A minibinder against an RNA polymerase sigma factor

A tyrosine on one of the target's helices is the landmark of this site, offering a ring, a hydroxyl and a backbone to a partner. The target is an RNA polymerase sigma factor from Rhodospirillales, possibly a single domain of it, and the binder is a helical protein of 68 residues. Every structure and every change in binding described here comes from computation, and none has been checked by measurement.

Target sequence: MADDDDRLLSGIAAGDRTSFAQLRERHLNRIFSLALRVTGSRADAEDAAQEAFTRAWRKASTWRPGEAKFSTWLYRVTMNLCIDARRKPRADQLDPDLPVVDPAPGAESVLLAQEQDQRVRAAMAALPERQREAMALCYTLGLSNAEAAATMEISVKAYESLLVRAKRDIRARLEGSDQ

Starting binder: SSARELIRRLAREFEPFLRRVARERGEDEAARALRRRLLRRGFSSEFASHAAIVLGVEGIDELLRRAR

Modelled complex:
């Protein structure tokens, strides 16, 4: 994955639109999922993802293969864009009841999963921002602790502490609502 | 509740594997492993991520504890 990203970035630096399309295809779903989880807004997530790839296009000419994973850089850029979007004036940027934008669901099991996801979404929305970011990197992107810590520019120990606190807070909120 | 029961049933299918991963690499890695297994089964990334959050928050023992 990392070596393929470096190859695609080299093509992008040469102006190859096919390389850019392939880079976008490899990363779009993960970037959008991250941005959606962090911002809580589909519109903000789409804007952040679009801007992140615009920055990737510009970065290609100065990208240094082999020094760092492109995915780590891209996730960091995406997170920074999401933080900036939340700080821009918008009424209620993070809604605990944010509807899941859904391709037409075919089964009742999909509807049940969406309902459970909404309660977890609300609990996550109540987290401090850094805890919510840590959860998204771990469970939405599936990054190892080392990769997630690198993305957040903190130590692995600090990242693990964020996860412990986040999970404890979410558990407490979900147990309270079950009472 | 039915969504949690679906997640429990899916995770139980992989229980020996998930417990081994948790023992060797930690419960967060087990939750990520569940996510990967669900993606390979064709579940959406949103559902797989949700299931991983549930496992990570509750822990393996609590999630797989059978309701009597």
């Amino acid at each position: 994955m990392a070596d393929d990203d470096d190859r695609l970035l080299s093509g992008i630096a040469a102006g190859d639109r096919t390389s850019f399309a392939q880079l976008r295809e490899r990363h779009l779903n993960r970037i959008f999922s991250l941005a959606l989880r962090v911002t809580g807004s589909r519109a903000d997530a789409e804007d952040a993802a679009q801007e992140a790839f615009t920055r990737a296009w510009r970065k290609a000419s100065t990208w240094r293969p082999g020094e760092a994973k492109f995915s780590t850089w891209l996730y960091r850029v995406t997170m920074n864009l999401c933080i900036d979007a939340r700080r821009k004036p918008r009424a209620d940027q993070l809604d605990p009841d944010l509807p899941v934008v859904d391709p037409a669901p075919g089964a009742e099991s999909v509807l049940l999963a969406q309902e459970q996801d909404q309660r977890v979404r609300a609990a996550m929305a109540a987290l401090p921002e850094r805890q919510r970011e840590a959860m998204a990197l771990c469970y939405t992107l599936g990054l190892s602790n080392a990769e997630a810590a690198a993305t957040m520019e903190i130590s692995v120990k600090a990242y693990e502490s964020l996860l412990v606190r986040a999970k404890r807070d979410i558990r407490a909120r979900l147990e309270g609502s079950d009472q | 509740s039915s969504a949690r029961e679906l997640i429990r049933r899916l995770a139980r299918e992989f229980e020996p594997f998930l417990r081994r991963v948790a023992r060797e690499r930690g419960e967060d890695e087990a939750a990520r492993a569940l996510r990967r297994r669900l993606l390979r089964r064709g579940f959406s990334s949103e559902f797989a991520s949700h299931a991983a959050i549930v496992l990570g928050v509750e822990g393996i023992d609590e999630l797989l504890r059978r309701a009597r």

At the outset, the binder's Asp28 and Ala31 in helix 2 and Ser49, Ala52 and Ile53 in helix 3 gather around that tyrosine, Tyr139. Each step mutates the parent, meaning the best binder so far, and is judged against it.

1. S45L replaces a serine in helix 3 that has no lasting contact with the target. Binding is predicted to come out stronger than for the parent. Leu45 rests against the target's Ser33, while the binder's Arg32 leaves Ser144. The longer, nonpolar side chain probably covers surface that serine cannot reach. S45L is carried forward.

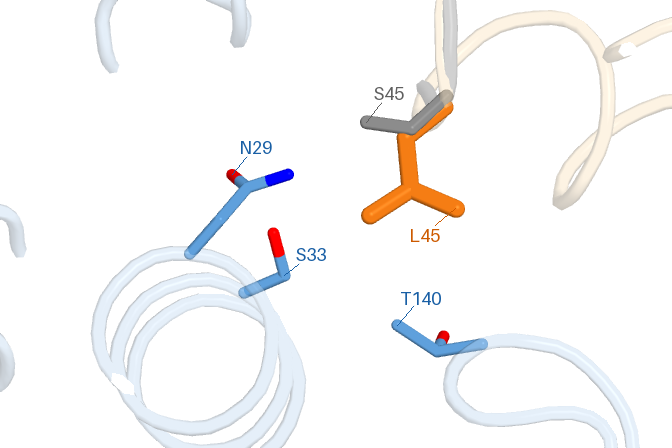
S45L beside the target's Asn29, Ser33 and Thr140, with the old side chain gray, the new one orange and target residues blue. Only one of the repeated predictions is pictured each time, with dashes for its possible hydrogen bonds; the discussion ignores those that don't recur across predictions.

2. L6I, D28E and L45Q come together. Leu6, in helix 1, grazes the target's Leu112; Asp28 hydrogen-bonds to Tyr139 and forms a salt bridge with Lys167; Leu45 lies on Ser33. This binder underperforms the parent in the model and is dropped. Ile6 brushes Ser109, Glu28 keeps the salt bridge but trades Tyr139 for Cys138, and Gln45 bonds to the backbone of Thr140. Losing either the tyrosine hydrogen bond or the leucine's packing could explain the decline.

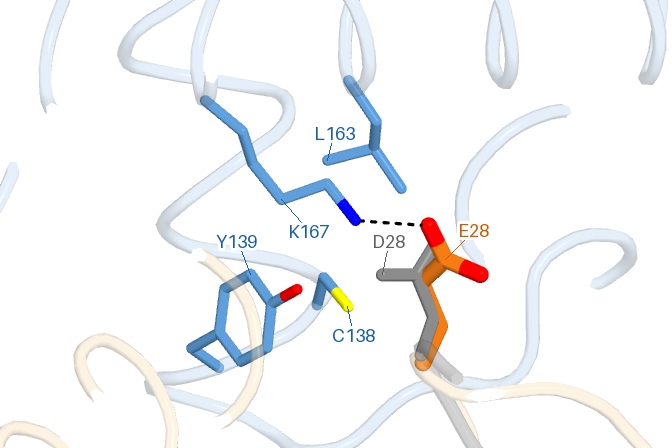
D28E with the target's Cys138, Tyr139, Leu163 and Lys167.

3. A3K, L6K and L45V alter an alanine of helix 1 that meets the target's Ala113 and Gln116, the leucine near Leu112, and the leucine on Ser33. They make predicted binding weaker, and the parent stands. Lys3 gains a salt bridge with Asp117, but Lys6 finds no steady partner and Val45 only skims Ser33 and Thr140. The binder's Glu46 also loses a salt bridge with Arg121. The new ion pair apparently does not cover these losses.

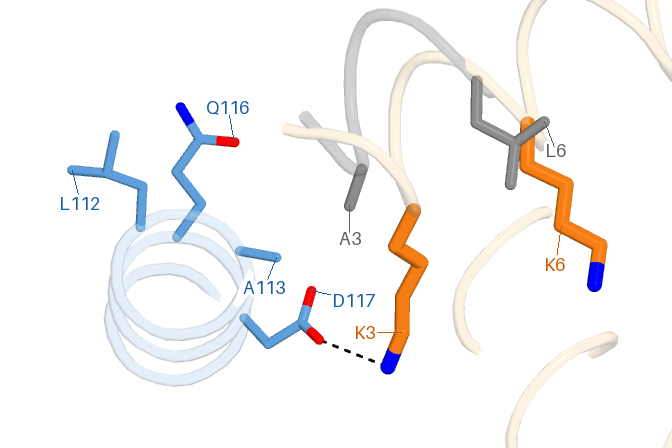
A3K and L6K with the target's Leu112, Ala113, Gln116 and Asp117.

4. L45V alone shortens the side chain lying on the target's Ser33. Computed affinity moves downward, so leucine stays. Valine again only skims Ser33 and Thr140, and the bridge from the binder's Glu46 to Arg121 again disappears. Being nonpolar seems insufficient here: the position also needs reach.

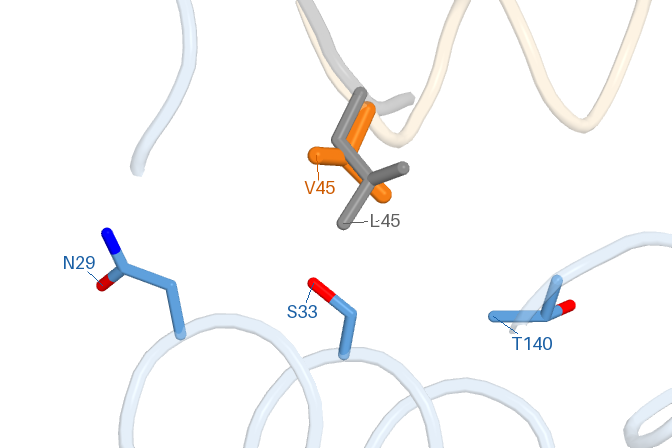
L45V with the target's Asn29, Ser33 and Thr140.

5. L45N, E46V and H50K all fall in helix 3. Leu45 contacts the target's Ser33, Glu46 pairs with Arg121 while lying near the like-charged Asp117, and His50 sits against Gln116, Asp117 and Val120, hydrogen-bonding to the aspartate. The predicted effect is a large loss of engagement, and the variant is discarded. Asn45 bonds to Ser33, Val46 makes only glancing contacts, and Lys50 pairs with Asp117 but also approaches the positive Arg37. Repulsion, the missing Arg121 bridge and the loss of leucine may all contribute.

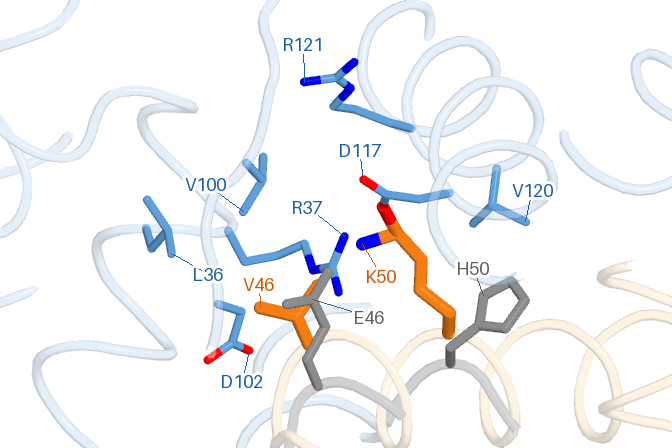
H50K and E46V with the target's Leu36, Arg37, Val100, Asp102, Asp117, Val120 and Arg121.

6. R4F, A31L and R35K change three binder residues. Arg4, in helix 1, lightly touches the target's Gln116, Ala31 sits against Tyr139, and Arg35, in helix 2, hydrogen-bonds to the backbone of Tyr139 and Thr140. Modelled recognition is far poorer than in the parent, which is retained. The variant cannot be placed reliably, so its contacts are unknown. Lysine may fail to replace the branched hydrogen-bonding group of arginine, or leucine may crowd the tyrosine.

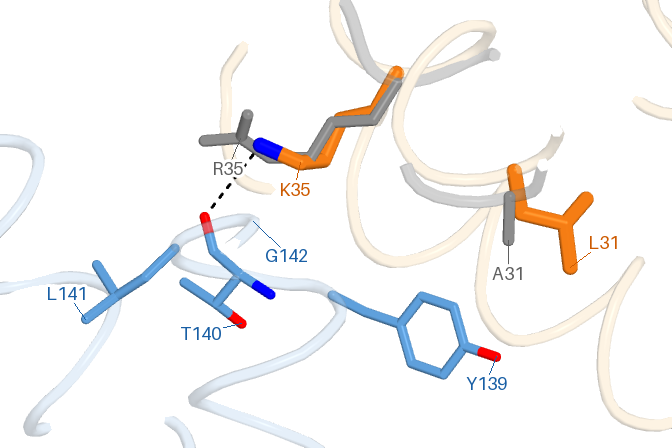
R35K and A31L with the target's Tyr139, Thr140, Leu141 and Gly142.

7. R32V removes an arginine of helix 2 that lies along the target's Cys138, Gly142 and Leu143 and bonds to the Leu143 backbone. Predicted binding comes out weaker, and the mutation is not kept. Val32 reaches only Gly142, and the binder's Glu46 loses Arg121. Valine is probably too short to make up for what arginine supplied, and its branching near the backbone suits a helix less well.

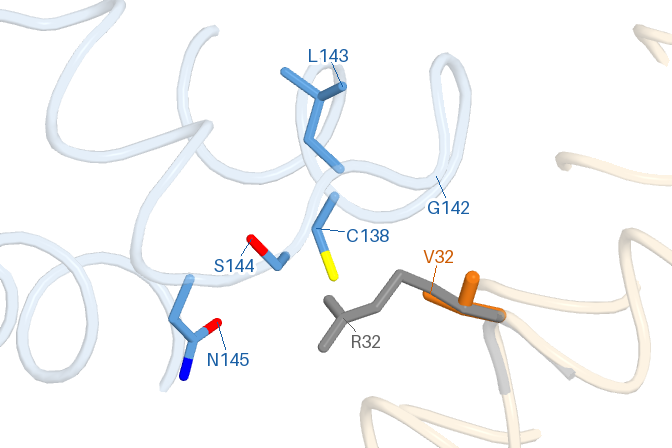
R32V with the target's Cys138, Gly142, Leu143, Ser144 and Asn145.

8. S1M, R35P and A52I replace the binder's first residue, which has no steady contact, the arginine bonded to the target's backbone, and an alanine against Tyr139. This binder is predicted to fall far short of the parent and is set aside. No dependable arrangement of the complex emerges. Proline cannot donate arginine's hydrogen bonds and tends to disrupt helices, while isoleucine may be too bulky beside the ring; either could be responsible.

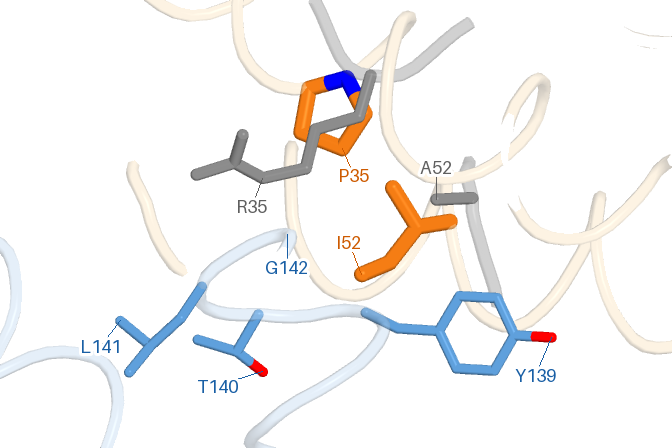
R35P and A52I with the target's Tyr139, Thr140, Leu141 and Gly142.

9. S49T adds a methyl group to a serine of helix 3 that rests on the target's Thr140. It makes computed binding weaker, so serine remains. Thr49 touches both Tyr139 and Thr140, but the binder's Glu46 parts from Arg121. The added bulk may nudge the helix, although the contacts give no clear explanation.

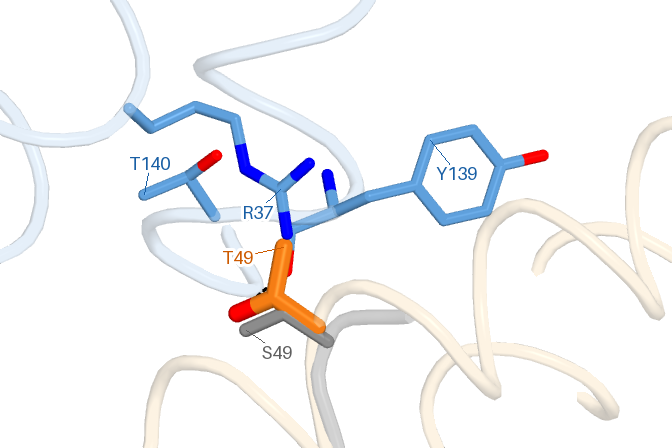
S49T with the target's Arg37, Tyr139 and Thr140.

10. H50N exchanges the histidine that lies against the target's Gln116, Asp117 and Val120 and bonds to Asp117. Predicted affinity moves upward. Asn50 keeps Val120 and hydrogen-bonds to both Asp117 and Arg37, and the binder's Leu6 settles against Ser109 and Ala113. A neutral amide both donates and accepts hydrogen bonds, which plausibly suits a place between opposite charges better than the lysine of step 5. H50N joins the parent.

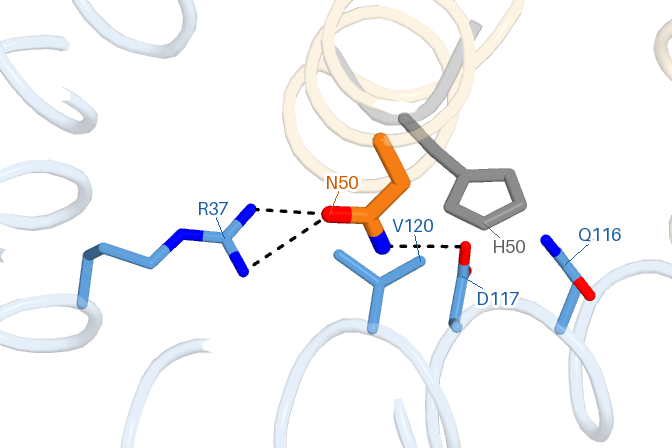
H50N with the target's Arg37, Gln116, Asp117 and Val120.

11. E58Q neutralizes a glutamate of helix 3 that just grazes the target's Arg171. Modelled engagement is comparable to that of the parent, which is left unchanged. Gln58 makes the same faint contact, the binder's Glu62 picks up a salt bridge with Arg171, and Leu6 and Ile53 shed some packing. The charge at this marginal position seems to matter little.

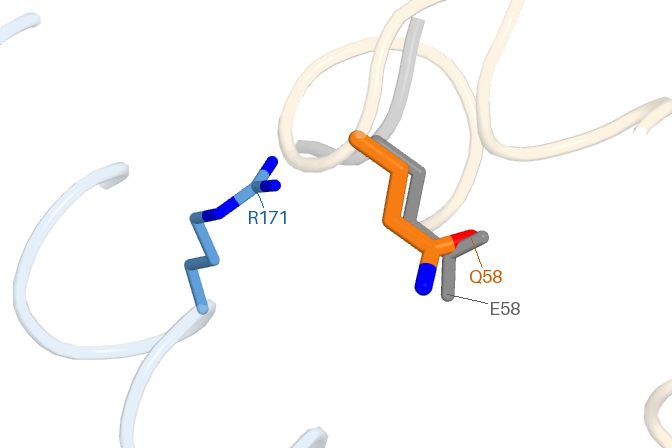
E58Q with the target's Arg171.

12. G56A adds a methyl group where a glycine of helix 3 faintly touches the target's Tyr139 and Lys167. Predicted recognition is about equal to that of the parent, and the mutation is not adopted here. Ala56 fits against Tyr139, while the binder's Leu6 leaves Ser109. There appears to be room for the methyl but little reward for it.

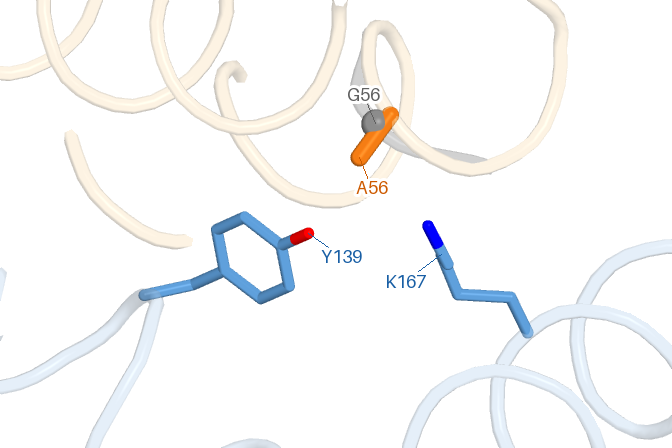
G56A with the target's Tyr139 and Lys167.

13. A52L, on its own, enlarges an alanine of helix 3 that sits against the target's Tyr139. Computed binding comes out far weaker, and alanine is kept. Leu52 hardly meets the tyrosine, and helix 1 loses contact with Ser109, Leu112 and Ala113, although the binder's Ser49 gains a bond to Thr140. The space probably admits only a small side chain, which would also fit the result with isoleucine in step 8.

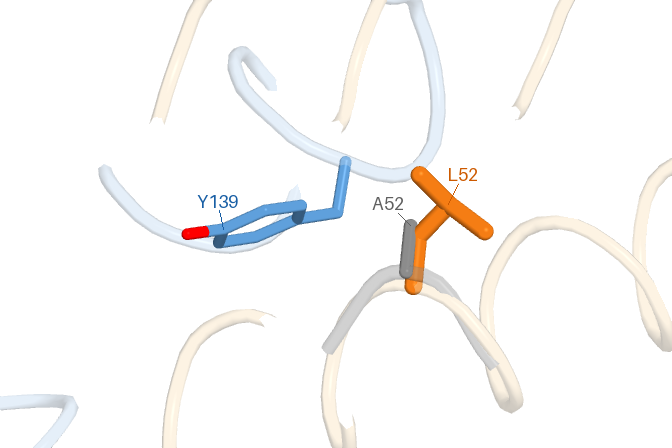
A52L with the target's Tyr139.

14. A3E, R32L and G56A span all three helices. Ala3 contacts the target's Glu115 and Gln116, Arg32 lies on Gly142 and Leu143 with its backbone hydrogen bond, and Gly56 grazes Tyr139 and Lys167. This binder is predicted to outbind the parent, and all three mutations are carried forward. Leu32 and Ala56 both press on Tyr139, and the binder's Ser49 bonds to Arg37 and Thr140, though Ala31 leaves the tyrosine. Glu3 keeps Gln116 but lies near the like-charged Asp117. Leucine may help by reaching the ring, which valine did not in step 7. Since G56A alone made little difference and the others are not isolated, the credit belongs to the combination.

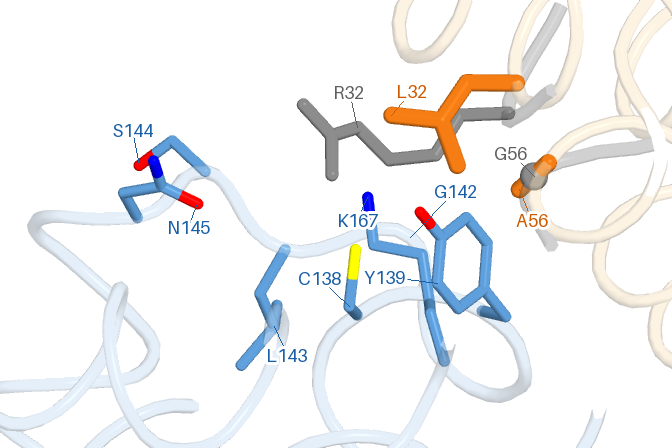
R32L and G56A with the target's Cys138, Tyr139, Gly142, Leu143, Ser144, Asn145 and Lys167.

15. E3D, E46Y and V57L alter the glutamate on the target's Gln116, the glutamate paired with Arg121, and a valine of helix 3 nestled among Lys167, Ile170 and Arg171. They make predicted binding far weaker and are rejected. The model finds no trustworthy placement for this variant. Tyrosine cannot form the salt bridge and leucine may overfill the valine's niche, but the causes cannot be separated.

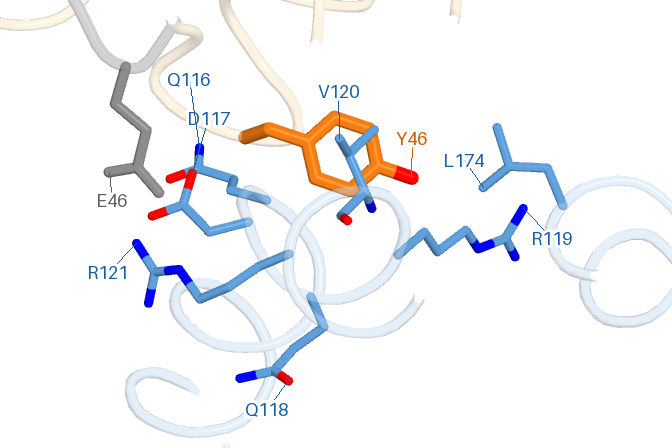
E46Y, with the variant laid onto the parent's pose, beside the target's Gln116, Asp117, Gln118, Arg119, Val120, Arg121 and Leu174.

The best design is that of step 14, carrying A3E, R32L, S45L, H50N and G56A. It is predicted to bind far better than the starting binder, with a confidently modelled interface.

Final binder: SSERELIRRLAREFEPFLRRVARERGEDEAALALRRRLLRRGFSLEFASNAAIVLAVEGIDELLRRAR

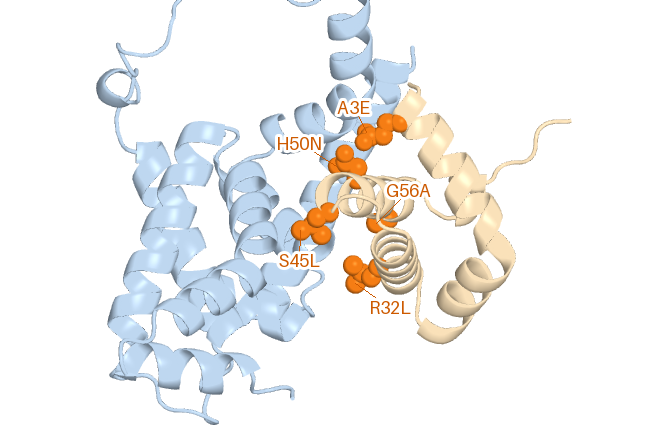
The final complex, with the target pale blue, the binder pale orange and the side chains that differ from the start as orange spheres.

The predictions favor a binder that closely surrounds the target's Tyr139. Alanine at 52 and, in combination, leucine at 32 and alanine at 56 supply nonpolar contact, while Asp28 bonds to the tyrosine and pairs with Lys167. The binder's Ile53, never varied, joins the ring to the hydrophobic patch of Val120, Met124, Met135 and Ile170, with Val57 alongside. Toward the target's Ser33 and Arg37, the predictions favor leucine at 45 for reach, serine at 49, and neutral asparagine at 50. They also support keeping Arg35 on the target's backbone and Glu46 opposite Arg121, though these were changed only alongside other residues. They argue against bulk at 52, valine at 32 or 45, threonine at 49 and, less certainly, a positive charge at 50.